# A minibinder against a colicin immunity protein

The starting design is an 84-residue minibinder that lays its third and fourth helices across a helical face of a colicin immunity protein from Gammaproteobacteria.

Target sequence: MNDVQNRRILALLDMLYNTLGNKTTCKVCHKYFILILSVMNNLTINYGTETSPELSGISYEDANALITELILFIEDVDAENHEAYPGHLNEIKRILNFAIAA

Starting design: MKSKAAQLADLIEELKNSGLSPAEQNARIAEAVAELYPDDPETAKEMERVLAFLLSIRAFPGNSPEEAEDLFQRLLKLFRRVED

Predicted structure:
């Protein structure tokens, strides 16, 4: 059930966003980043092993889009470009919600 | 003094260029995370998953080798910045 893992990423993103709203250090934001990457591994673990019909992961296209946007988000966090945060978060959520509906 | 994440990032770059088999690379990663987090097995597992994820990006279908390398290097750079 990959709905569980996608919901974990969404919850971690909400925690990350709330942390940024409190102007805490990038250290806490990077901790949530690590947790999100760990969940991404669970979502993608079957890539390259089996072509199951497959409700167990997200598509390669969605995973690549998600990774790209997450990189852009954390790069903007490190640069303190707070104006960009809502846009990145909304795009990541859009990708995850589309992947769940598929 | 390097953070634990920076030490693991150095290891991943070394392993990428090493010629070691995937199984040998995984064994080296498991050893390193256990050494760096001896009293925190939960964190060791999370870091092991993250490192496995970073290595897996190069095998994602649909990416050119150049795109896969760019994603890998950008993620590794962000990972290095994680503080203890």
């Amino acid at each position: 059930m990959n709905d569980v893992q996608n919901r974990r990423i969404l919850a971690l993103l909400d925690m990350l966003y709330n942390t940024l709203g409190n102007k805490t250090t990038c250290k806490v934001c990077h901790k949530y980043f690590i947790l999100i990457l760990s969940v991404m591994n669970n979502l993608t673990i079957n890539y390259g092993t089996e072509t199951s019909p497959e409700l167990s992961g997200i598509s390669y296209e969605d995973a690549n889009a998600l990774i790209t946007e997450l990189i852009l988000f954390i790069e903007d966090v490190d640069a303190e470009n707070h104006e960009a945060y809502p846009g990145h978060l909304n795009e990541i959520k859009r990708i995850l919600n589309f992947a769940i509906a598929a | 003094m390097k953070s634990k994440a920076a030490q693991l990032a150095d290891l991943i770059e070394e392993l990428k260029n090493s010629g070691l088999s995937p199984a040998e690379q995984n064994a080296r990663i498991a050893e390193a995370v256990a050494e760096l987090y001896p009293d925190d097995p939960e964190t060791a597992k999370e870091m092991e998953r993250v490192l496995a994820f970073l290595l897996s990006i190069r095998a994602f279908p649909g990416n050119s080798p150049e795109e896969a390398e760019d994603l890998f290097q950008r993620l590794l750079k962000l990972f290095r910045r994680v503080e203890d």

On binder helix 3, V50 and F53 cover a patch around target I34, L37 and M40. On helix 4, L75 and L78 meet target F33 and I71, while binder R74 and R81 form salt bridges with target E75 and D78. The loop between these helices reaches target Y47, Y60 and N64.

All structures and outcomes here are computed predictions, and none has been measured. Each mutant is built on and compared with the working design, the best one so far. Substitutions are always in the binder.

## L71A

Binder L71, on helix 4, only grazes target N64, I67, T68 and I71. With alanine there, the mutant comes out far behind in the prediction and has no reliable placement on the target. Such light contacts hardly explain the loss; the longer side chain may shield the interface or support the binder's fold.

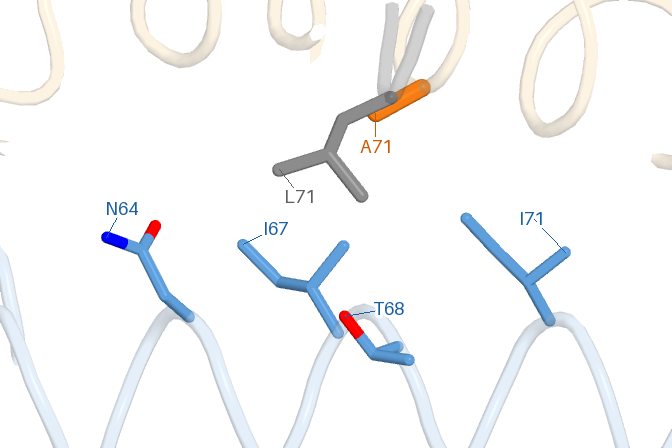
L71A beside target N64, I67, T68 and I71, with the old side chain gray, the new one orange and target residues blue. Here and below, any dashes link polar atoms that lie close in one sampled model; a bond that most other predictions lack is treated as absent in the text.

## F79D and V82M

Binder F79 rests against target I34, and V82, just past helix 4, touches target H30 and I34. The pair of substitutions is predicted to be very harmful, leaving the binding mode uncertain. A carboxylate beside a hydrophobic patch is a plausible cause, though the methionine may contribute.

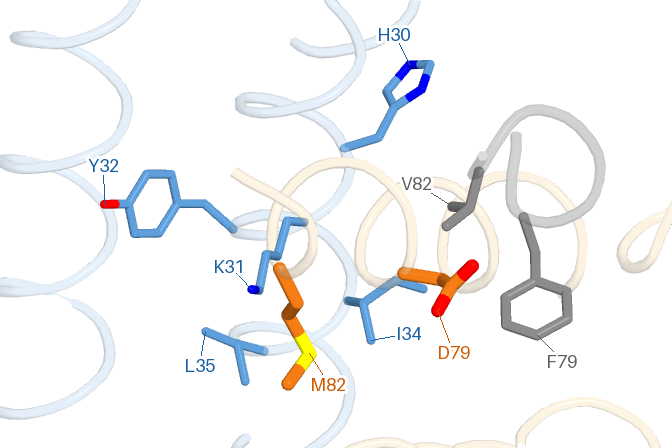
F79D and V82M laid onto the earlier design's pose, near target H30, K31, Y32, I34 and L35.

## E46W and V50Y

On helix 3, E46 hydrogen-bonds to target S38, and V50 nestles among target I34, L37 and S38. Making both aromatic leaves the mutant much less likely to bind, by the model. No convincing complex forms, perhaps because the large rings hold the helix away from the target.

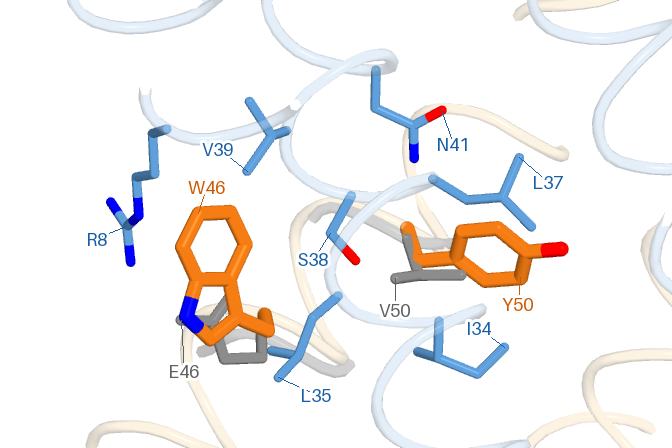
E46W and V50Y with target I34, L35, L37, S38 and N41.

## R81V

Binder R81 makes a salt bridge with target D78 and a backbone hydrogen bond with target H30. Valine is expected to reduce affinity. It leans on target H30 but keeps neither polar interaction. Binder F60 gains contact with target Y60 and binder E83 pairs with target K27, apparently too little to compensate.

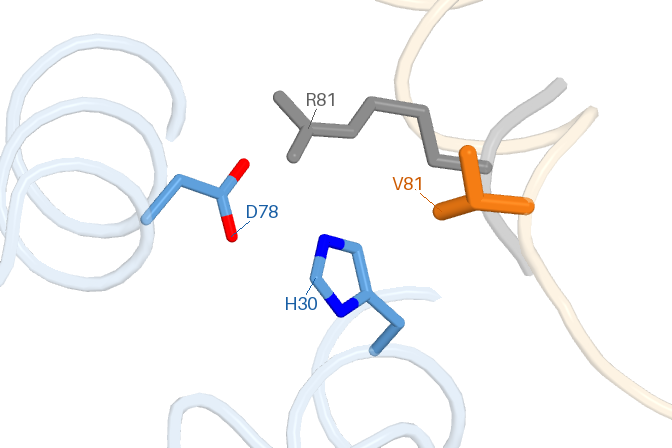
R81V with target H30 and D78.

## V50L and F53R

Binder V50 sits on target I34, L37 and S38, and F53, a turn along, lies against target L37, M40, N41 and I67. This mutant falls far behind in the prediction and cannot be placed with confidence. Arginine probably brings charge into a largely nonpolar site, and leucine may crowd the space that valine fills.

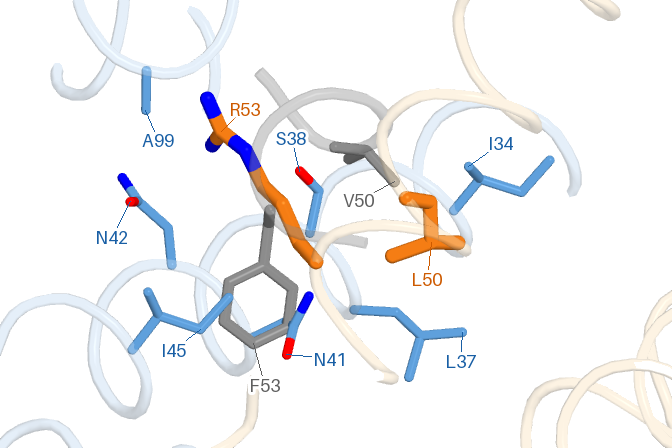
V50L and F53R near target I34, L37, S38 and N41.

## M47A

Binder M47, on helix 3, touches target I34. Trimming it to alanine is predicted to be harmful. A47 makes no lasting contact, and binder L75 loses target F33, which suggests looser packing over this hydrophobic patch.

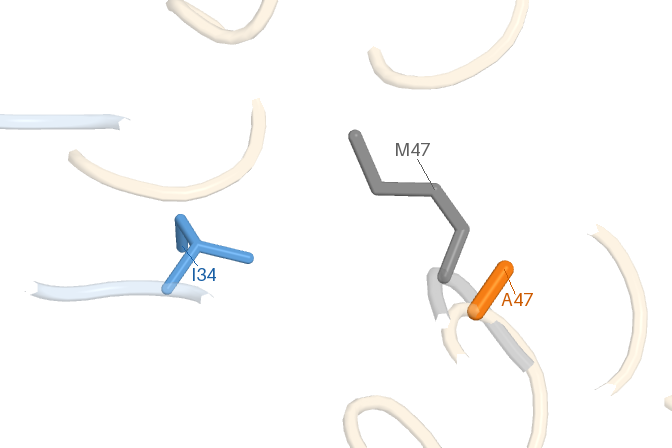
M47A beside target I34.

## V50M and R74Y

Binder V50 contacts target I34, L37 and S38, while R74 lies along target I71 and pairs with target E75. Together the substitutions are expected to reduce affinity sharply, and the model finds no dependable pose. Tyrosine cannot keep the salt bridge and methionine may be too long for its site; either could be responsible.

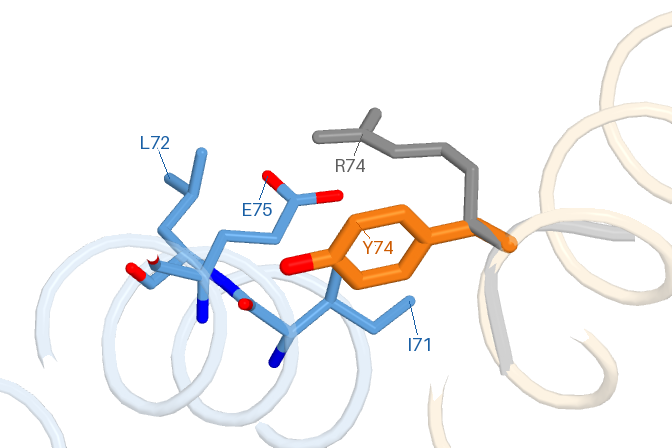
R74Y laid onto the earlier design's pose, with target I71, L72 and E75.

## M47D and E83Q

Binder M47 meets target I34, and E83, in the tail, meets target K27. By the model, this mutant is less likely to bind. Neither new residue holds a contact, and binder L75 loses target F33, although binder L78 picks up target I34. Reduced hydrophobic cover and the missing charge near the target lysine may both matter.

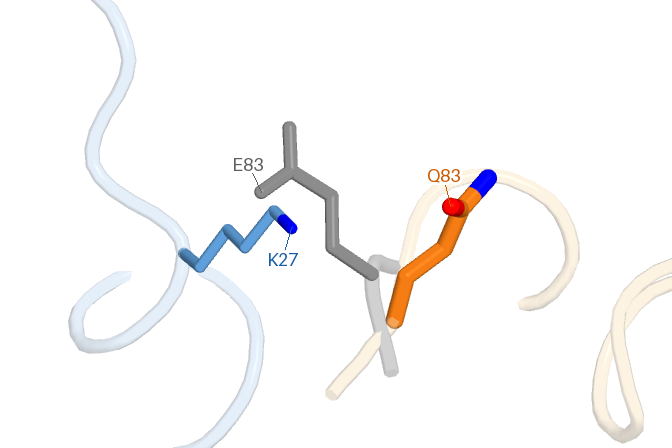
E83Q beside target K27.

## F60M and R74F

In the binder's central loop, F60 spans target T44, Y47, N64 and I67; binder R74 engages target I71 and E75. The prediction puts this mutant far behind, without a trustworthy pose. Removing the arginine again forfeits a salt bridge, but a flexible methionine could also weaken the loop's hold.

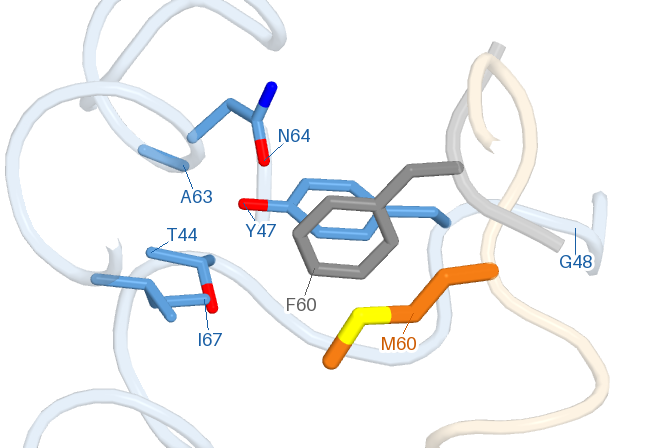
F60M among target T44, Y47, N64 and I67.

## N63S

Binder N63, in the same loop, hydrogen-bonds to target N64. Serine is predicted to be harmful, even though the bond survives. Binder R49 loses target N41 while contacts with target Y60 and K27 are gained, so the contacts offer no clear explanation.

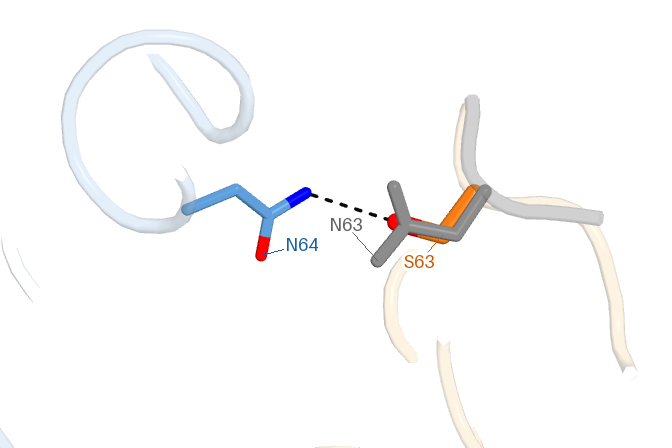
N63S beside target N64.

## R49Y and V82K

Binder R49 lies against target S38 and N41, and V82 against target H30 and I34. A large drop in affinity is expected from this pair, and the binder's position becomes uncertain. Lysine may be poorly suited to nonpolar target I34, or the rigid tyrosine may fit badly on helix 3.

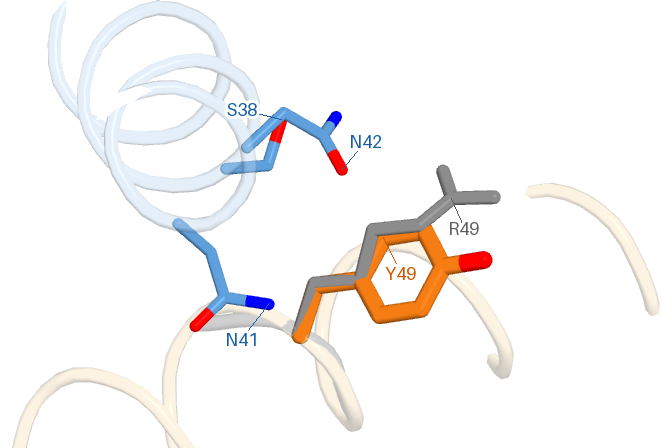
R49Y with target S38, N41 and N42.

## P65N

Binder P65 starts helix 4 and has no persistent contact with the target. The asparagine mutant comes out behind in the prediction. N65 also stays clear, and the gains elsewhere, with target K27, H30 and Y60, do not account for the result. Proline may help set the shape of the turn into the helix.

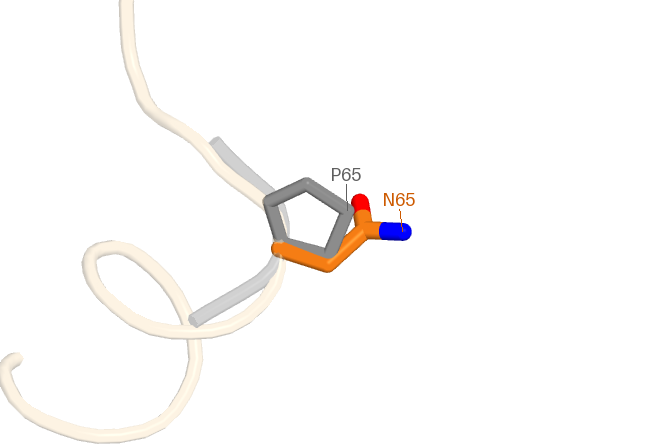
P65N, with no target residue close enough to be drawn.

## I57V and L71K

Binder I57, on helix 3, has no stable target contact, and L71 brushes target N64, I67, T68 and I71. This mutant comes out ahead in the prediction and becomes the working design.

Binder K71 hydrogen-bonds to target N64 and lies against target I71, while V57 just reaches target I67. Binder R81 also settles against target H30, and binder E83 pairs with target K27. Lysine plausibly suits this mixed surface, offering a hydrocarbon stem and a polar tip, though the two substitutions are not tested separately.

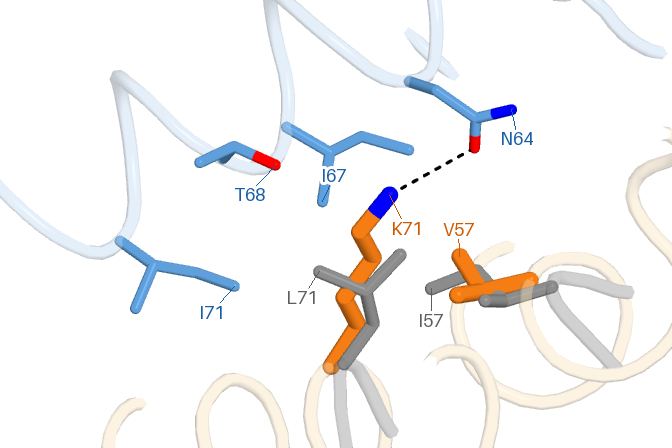
I57V and L71K with target N64, I67, T68 and I71.

## F60I

In the working design, F60 touches target T44, Y47, Y60, N64 and I67. Isoleucine is expected to enhance affinity and is carried forward.

Binder I60 keeps only target T44 and Y47, but its neighbor P61 now reaches target Y47 too, amid gains and losses along both helices. A compact hydrophobic side chain may let the loop seat better despite touching less.

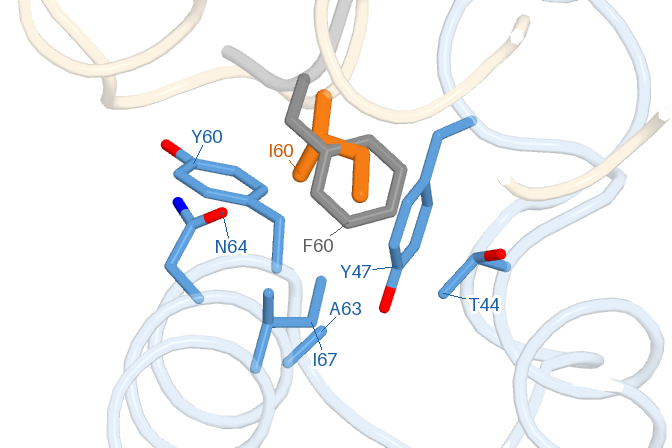
F60I among target T44, Y47, Y60, N64 and I67.

## L75Y and L78A

Binder L75 now rests on target I71, and L78 on target F33, I71, I74 and E75. The model makes this mutant far less likely to bind.

Binder Y75 reaches target L37, I67 and I71 and hydrogen-bonds to the backbone of target I67, but A78 retains only target I74. Helix 3 also loses contacts with target S38 and M40. Tyrosine may wedge the surfaces apart while alanine leaves a gap.

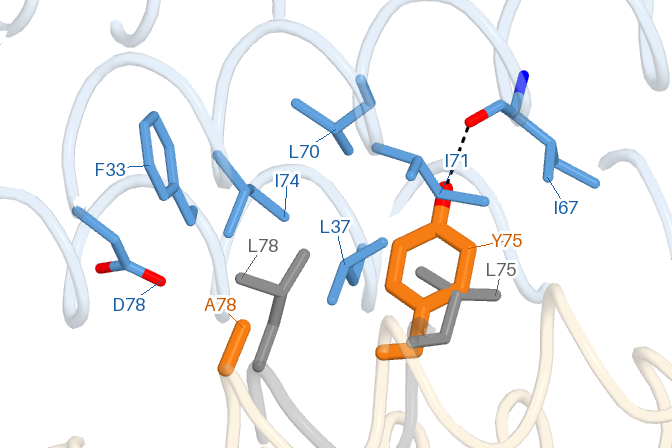
L75Y and L78A with target F33, L37, I67, I71 and I74.

## N63H

Binder N63 still hydrogen-bonds to target N64. Histidine is predicted to be harmless but no improvement, so it is not kept. H63 only skims target N64, suggesting that this hydrogen bond is dispensable.

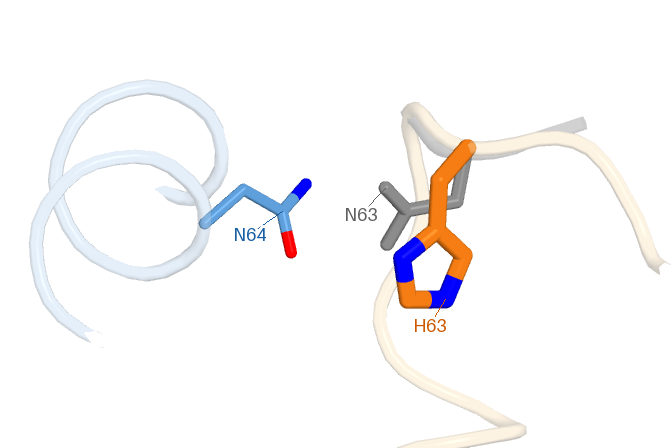
N63H beside target N64.

## I60T and N63H

Binder I60 sits against target T44 and Y47, and N63 bonds to target N64. The combination is expected to reduce affinity.

Binder T60 gives up that packing and merely grazes target N64, although binder H63 bonds to that residue and binder K71 gains hydrogen bonds. Since N63H alone is neutral, threonine is the likely cause, probably being too small and polar to cover target Y47.

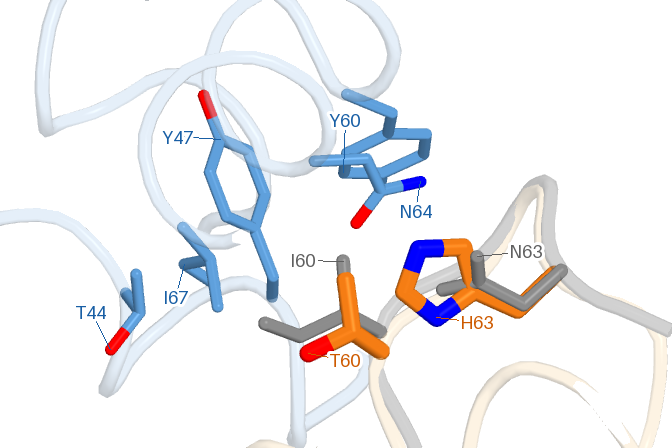
I60T and N63H with target T44, Y47, Y60, N64 and I67.

## E46T and V57I

Binder E46 touches target L35 and hydrogen-bonds to target S38. V57, which here reverts to isoleucine, has no consistent target contact. The pair is predicted to be helpful, and both enter the working design.

Binder T46 lightly touches target I34, L35 and S38, and I57 stays off the target. Elsewhere, binder S56 gains a hydrogen bond to target T44, and binder K71 and L75 reach target I67 and L37 respectively, while binder M47 and L78 lose contacts. The helices may be reseating, but neither substitution can be credited alone.

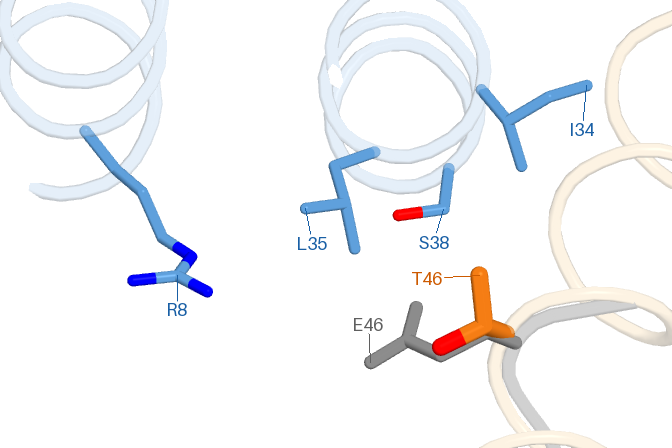
E46T with target R8, I34, L35 and S38.

## R49W and A59V

Binder R49 lies on target S38, and A59, at the end of helix 3, is in glancing contact with target Y47 and G48. The mutant comes out about level in the prediction and is not adopted. Both new residues keep the same contacts, so the added bulk seems to find nothing more to grip.

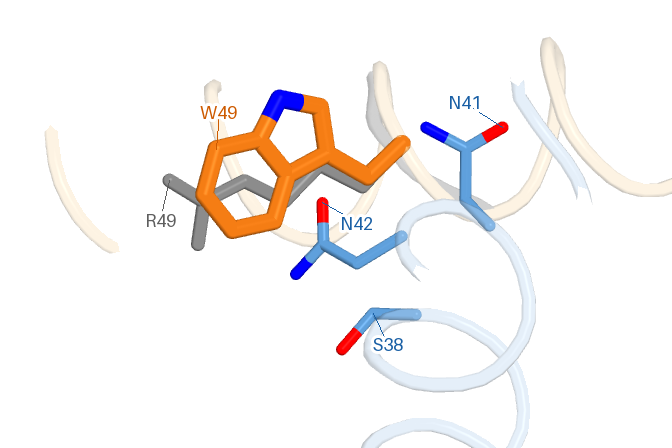
R49W with target S38, N41 and N42.

## The final design: E46T, F60I and L71K

The best design carries these three substitutions, with position 57 back at isoleucine. By the model, it is far more likely to bind than the starting design, and its interface is predicted with confidence.

Final sequence: MKSKAAQLADLIEELKNSGLSPAEQNARIAEAVAELYPDDPETAKTMERVLAFLLSIRAIPGNSPEEAEDKFQRLLKLFRRVED

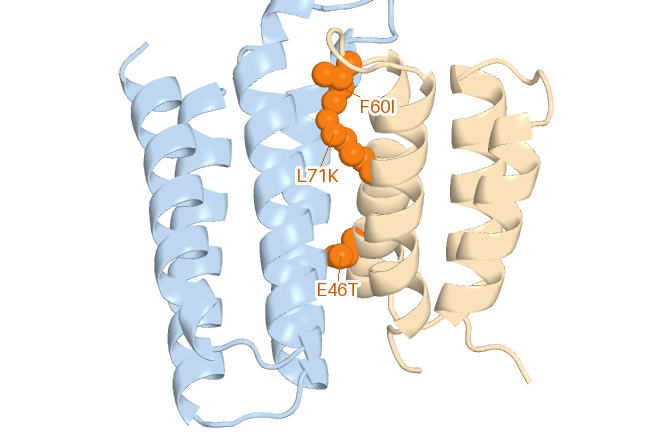
The whole final complex, with the target pale blue, the binder pale orange and side chains that differ from the start as orange spheres.

## What the predictions favor against this target

The predictions favor a hydrophobic center, with binder V50, F53, L75, L78 and V82 covering target F33, I34, L37, M40, I67, I71 and I74. In the loop, position 60 does best with a compact hydrophobic residue against target T44 and Y47: isoleucine is ahead of both phenylalanine and threonine.

Around that center, the favored design pairs binder R74, R81 and E83 with the opposite charges of target E75, D78 and K27; only R81 is tested alone. Binder position 71 appears to need a long side chain near target I67 and I71. Lysine there and threonine at 46 each arrive in a helpful pair. Binder M47 and P65 are worth keeping despite little direct contact, while H63, and W49 together with V59, are tolerated.

The predictions argue against alanine at binder position 71, serine at 63 and removal of the arginine salt bridges. They also disfavor larger residues at 50, new charges at 53, 79 or 82, and trading the leucines at 75 and 78 for a bulky and a small residue, though these last warnings all rest on double mutants.